# Fitting a helical minibinder to a DUF1236 domain

An exposed hydrophobic surface poses a problem of fit: a binder must cover the nonpolar side chains without stranding nearby charges and backbone groups away from water. The site on this DUF1236 domain-containing protein from Aurantimonadaceae combined strands bearing valine, isoleucine and phenylalanine with charged residues and flanking loops.

All structures and binding effects here were predicted by computation, and experiments might show otherwise.

Target sequence: MSRFGITWAAALAASLGFVTVSAQAKVNVVQFAASNPVANASLQNPPSLGASVPSSVNLQSIDGASNFGYFYYNGQPVIVDMRTRAIVKIGA

Starting minibinder, 94 residues: SGEEEIIRIIRRIYELYDRGELTKENSERIMRRIRRFLARMEPERALRKIEFLKALFEFLYEYGGEHPVSDEGFERNMRALDEIEREVEERARQ

Each mutant was built on the current lead, initially the starting design, and compared with it. Residues belong to the binder unless identified as the target's.

## R12Y and Y14N

In helix 1, R12 had no persistent target contact, while Y14 lay against target V88 and K89 and hydrogen-bonded to the former's backbone. The pair was worth a look because it left predicted binding about the same. N14 touched target L49, and D18 gained a salt bridge to target K89, perhaps offsetting the lost ring. Neither substitution was kept.

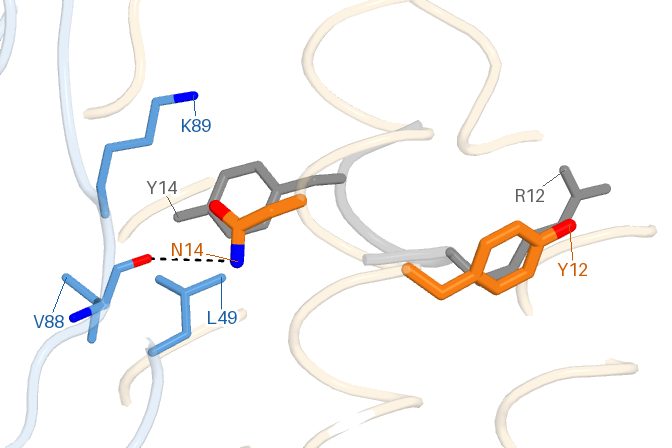
Y14N and R12Y are shown with target L49, V88 and K89, with old side chains gray, new ones orange and target residues blue. Dashes in these pictures mark polar contacts in a single prediction; the text counts only contacts that most of the models share.

## F59V and Y63F

In helix 3, F59 contacted target V29, V30, F68, I79, V88 and K89. Y63 touched target V29, A65 and F68 and shared a backbone hydrogen bond with that valine. Predicted binding went down sharply, and no reliable bound arrangement emerged. Valine may have underfilled the hydrophobic patch, although Y63 also lost its hydroxyl.

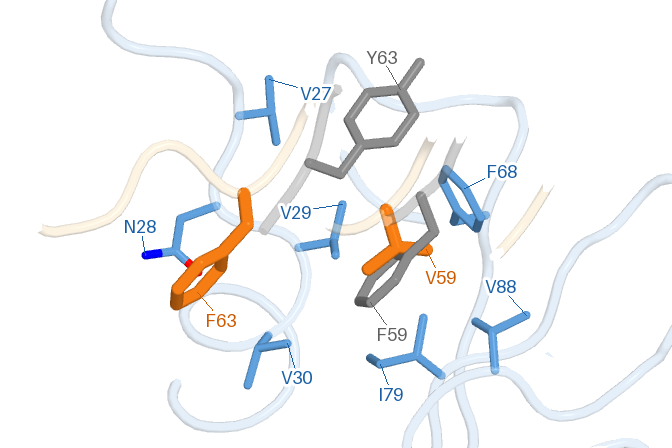
F59V and Y63F are shown with target V29, V30, F68, I79 and V88.

## Y14L and F59L

Leucines replaced Y14, beside target V88 and K89, and F59, over the patch around target F68. In their presence, modelled binding appeared greatly diminished. The binder could not be placed with confidence; removing both rings may have cost too much packing.

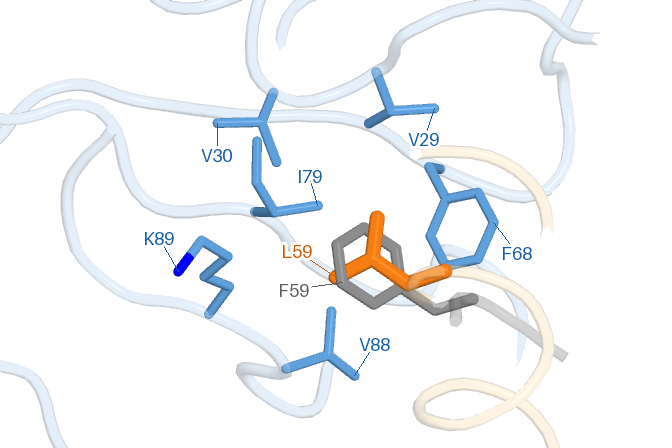
F59L is shown with target V29, F68, I79 and V88.

## I7A and G65I

Neither I7 in helix 1 nor G65 in the loop after helix 3 had touched the target consistently. The pair merited attention because it greatly improved predicted binding, and this mutant became the current lead. A7 grazed target L49, I65 rested on target K26 and N28, and L56 reached target V88. Alanine may have let helix 1 settle while isoleucine extended the interface, but their contributions were not separated.

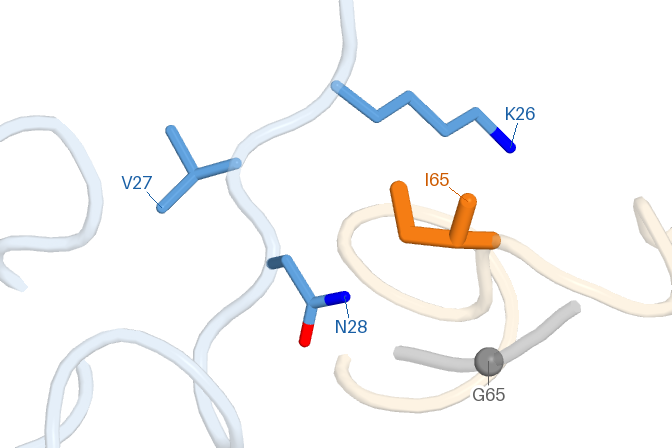
G65I is shown with target K26, V27 and N28.

## L56A and F59I

In helix 3, L56 touched target V88, and F59 covered the patch around target F68 and I79. Computed binding fell steeply, leaving no trustworthy model of the complex. Shrinking neighboring hydrophobic side chains probably left this surface poorly covered.

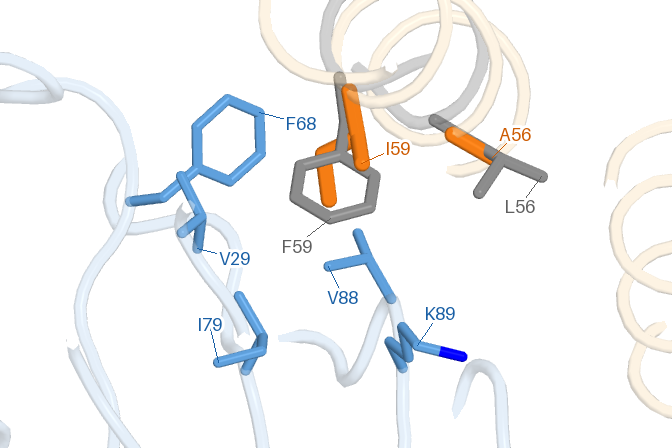
F59I and L56A, overlaid on the current lead's pose, are shown with target V29, F68, I79 and V88.

## I10G and R11E

In helix 1, I10 leaned on target L49, which R11 only brushed. With these substitutions, predicted binding appeared enhanced, and both were carried into the current lead. G10 and E11 merely grazed target L49, but Y14 and F52 now packed against it. Binder K49 gained a hydrogen bond to the target G50 backbone, while I65 left target K26. Removing bulk plausibly let this target loop nestle closer.

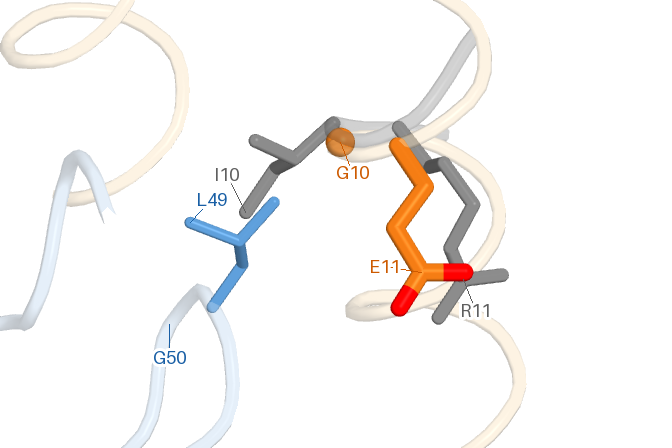
I10G and R11E are shown with target L49 and G50.

## G10F and Y61W

G10 lightly touched target L49, and Y61 in helix 3 grazed target K26. The pair was instructive because it severely impaired predicted binding. F10 contacted target L49 and G50, and the W61 backbone hydrogen-bonded to target K26, but binder K49 lost its bond to target G50. Despite adding contacts, the phenyl ring may have taken space the target loop needed.

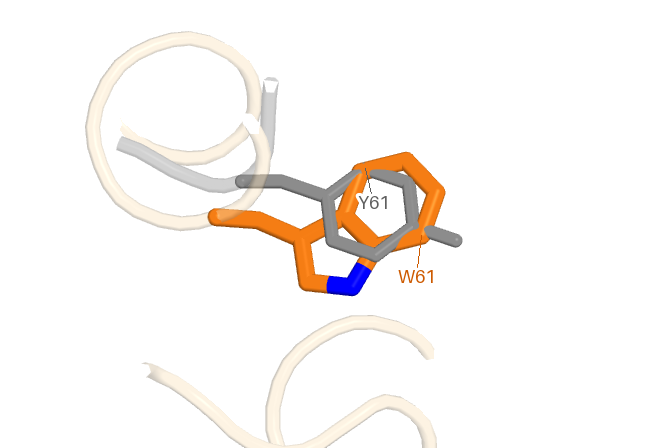
Y61W is shown with no target residue near enough to draw.

## Y14L and Y63D

Y14 contacted target L49, V88 and K89, while Y63 lay against target V27, V29, A65 and F68. Predicted binding went down. L14 retained only target L49. D63 touched target N28 and V29 and hydrogen-bonded to the latter's backbone, while G64 lost its backbone bond to target K26. A short carboxylate was probably a poor replacement for a ring on this nonpolar surface.

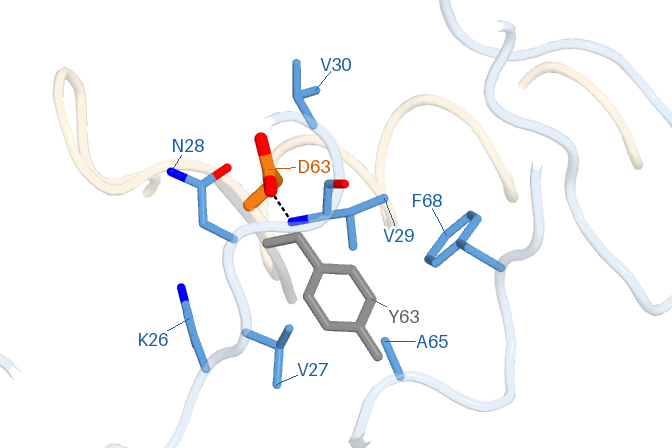
Y63D is shown with target V27, N28, V29, A65 and F68.

## Y14I and F59L

Y14 and F59 both contacted target V88 and K89, with F59 also covering target V29, F68 and I79. In the presence of these substitutions, modelled binding appeared essentially unaffected, and the current lead stayed. I14 touched only target K89, while L59 kept the other contacts of F59. Leucine could apparently serve here, unlike in the earlier Y14L/F59L mutant, perhaps because of the improved background or the different residue at position 14.

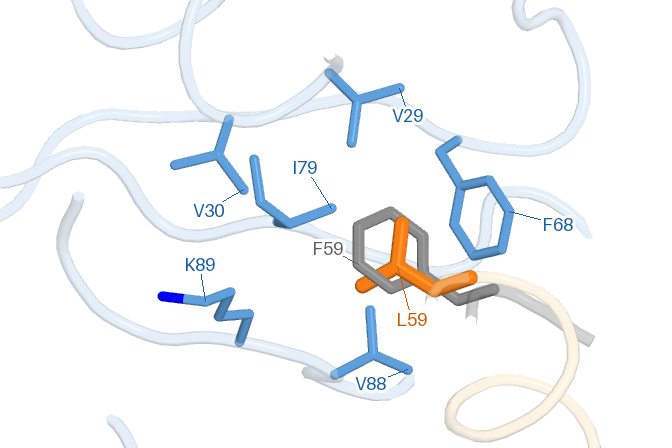
F59L is shown with target V29, F68, I79, V88 and K89.

## F59W and Y63L

F59 and Y63 shared target V29 and F68, with Y63 extending to target V27 and A65. This pair deserved a look because it impaired predicted binding. W59 kept the old contacts and added target V30, but L63 made no lasting contact, and G64 and I65 lost their holds on target K26 and N28. Loosening at this edge seemed a likely cause.

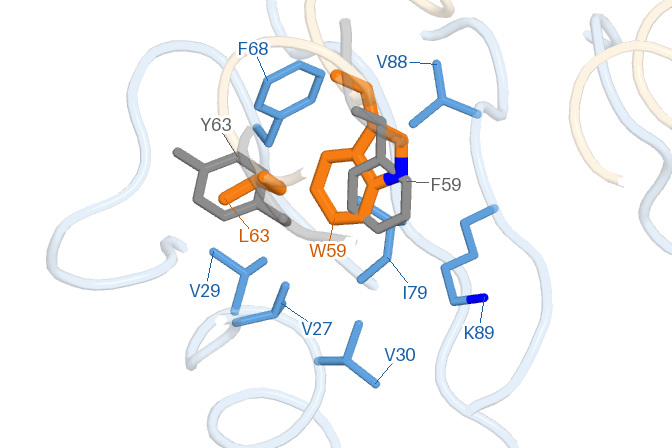
F59W and Y63L are shown with target V27, V29, V30 and F68.

## A7I and L60Y

A7 grazed target S48 and L49, whereas L60 in helix 3 had no regular target partner. Computed binding dropped sharply. Contacts at both positions were unchanged, but Y14 lost target L49 and V88, and E58 approached the like charge of target D81. Added bulk at either position may have shifted the helices.

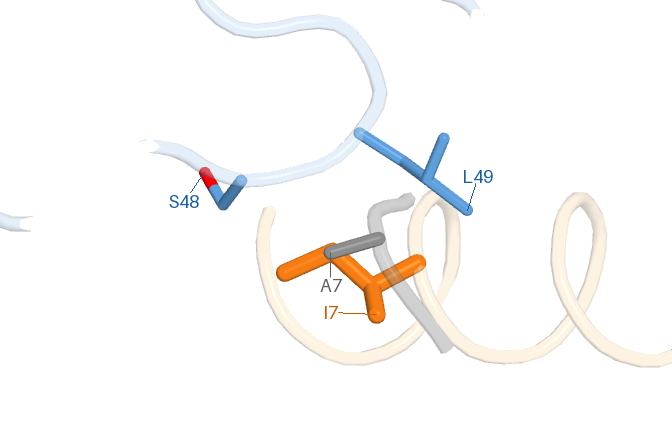
A7I is shown with target S48 and L49.

## E51H and L60K

In helix 3, E51 rested on target T84, while L60 made no stable target contact. With both replaced, predicted binding appeared diminished. H51 only skimmed target T84, and K60 found no target partner. This small contact change did not clearly explain the result.

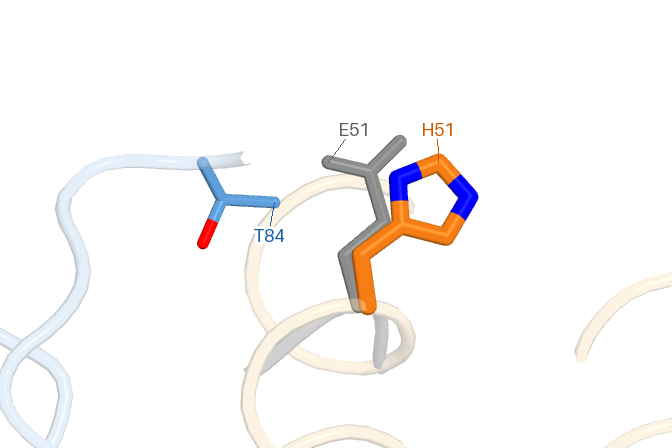
E51H is shown with target T84.

## Y63W and G64W

Y63 covered target V27, V29, A65 and F68, and the backbone of loop residue G64 hydrogen-bonded to target K26. The pair was of interest because it weakened modelled binding. W63 kept the same partners, but W64 traded the hydrogen bond for packing against target V30 and K89, and binder K49 lost target G50. Glycine may have allowed a loop shape that tryptophan disfavored.

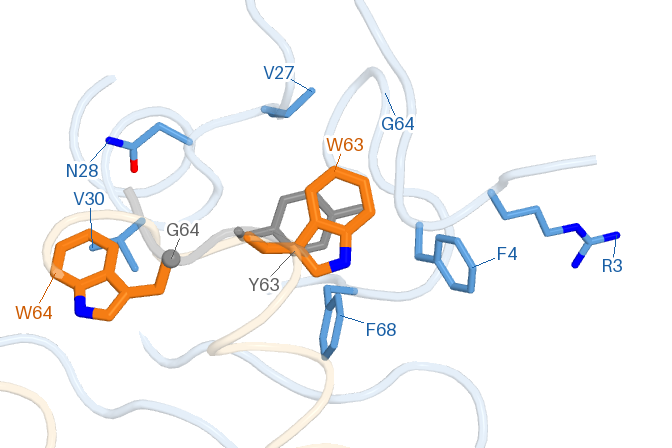
Y63W and G64W are shown with target V27, N28, V30 and F68.

## F52L and G64D

F52 in helix 3 spanned target L49, G50, A86, I87 and V88, while G64 bonded to target K26. Predicted binding went far down. L52 retained only target G50 and A86, and binder K49 lost its hydrogen bond. A salt bridge from D64 to target K89 and a backbone bond from Y63 to target V29 apparently could not compensate.

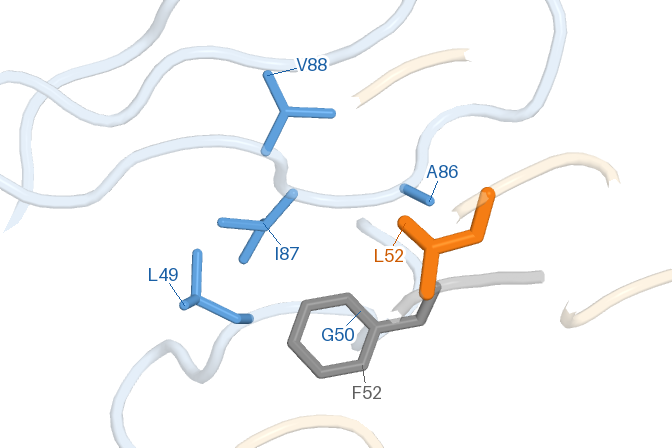
F52L is shown with target L49, G50, A86, I87 and V88.

## A7L and Y14M

A7 brushed target S48 and L49, and Y14 lay against target L49, V88 and K89. In this mutant, computed binding appeared greatly diminished. L7 and M14 made only glancing contacts, F52 lost target I87 and V88, and binder K49 lost target G50. Since other replacements of Y14 had sometimes been tolerated, crowding at position 7 was a plausible cause.

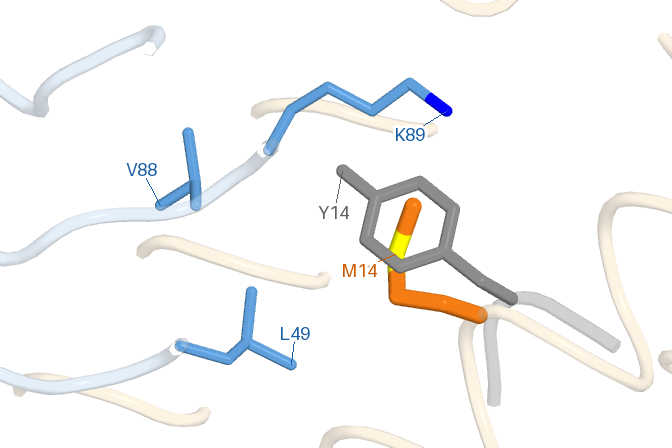
Y14M is shown with target L49, V88 and K89.

## A7L and Y63R

A7 skimmed target S48 and L49, while Y63 contacted target V27, V29, A65 and F68. The pair was notable because it severely impaired predicted binding. L7 pressed against target L49, and R63 retained only target V29. Binder K49, F52 and L56 lost contacts, and E58 neared the negative charge of target D81. Crowding and lost aromatic packing may both have contributed.

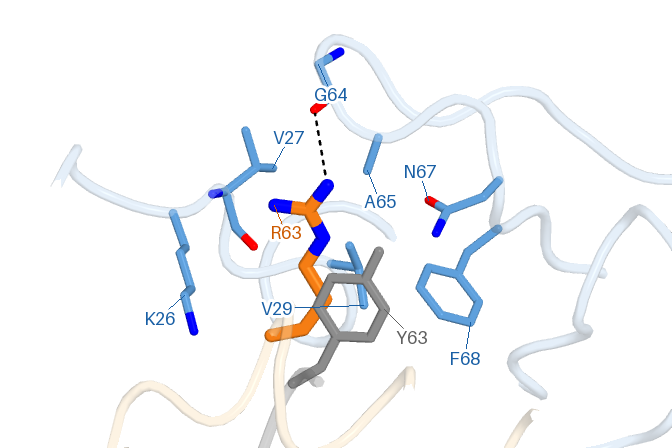
Y63R is shown with target V27, V29, A65 and F68.

## The design carrying I7A, I10G, R11E and G65I

The best design overall combined these substitutions. Its interface was modelled with confidence, and its predicted binding was far better than that of the start.

Final sequence: SGEEEIARIGERIYELYDRGELTKENSERIMRRIRRFLARMEPERALRKIEFLKALFEFLYEYGIEHPVSDEGFERNMRALDEIEREVEERARQ

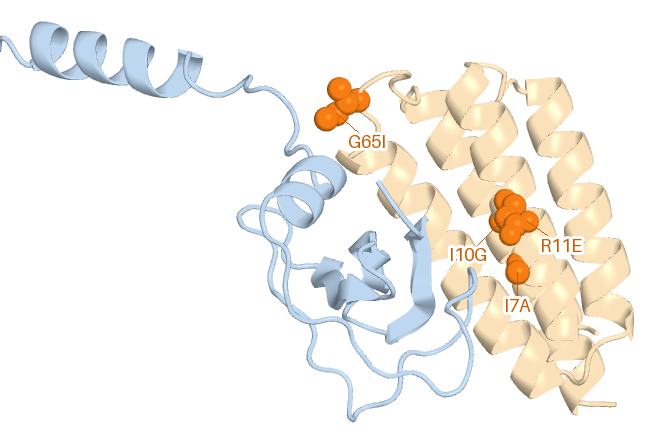
The final complex is shown with the target pale blue, the binder pale orange and side chains differing from the start as orange spheres.

Because substitutions came in pairs, preferences at single positions remained inferences. The predictions favored a hydrophobic face on helix 3: F52 bridging target L49 and the strand around target I87, L56 on target V88, F59 over target F68 and I79, and Y63 against target V27 and V29. Aromatic rings suited positions 52, 59 and 63, although leucine at 59 was tolerated in one setting. Y14 supplied packing and a hydrogen bond but was sometimes replaceable.

Around that face, the predictions favored small residues at positions 7 and 10, room for binder K49 to reach the target G50 backbone, glycine at 64 and isoleucine at 65. They disfavored mutants with bulk facing target L49, β-branched residues at 59, charge at 63, or tyrosine or lysine at 60, even when those mutants gained contacts elsewhere.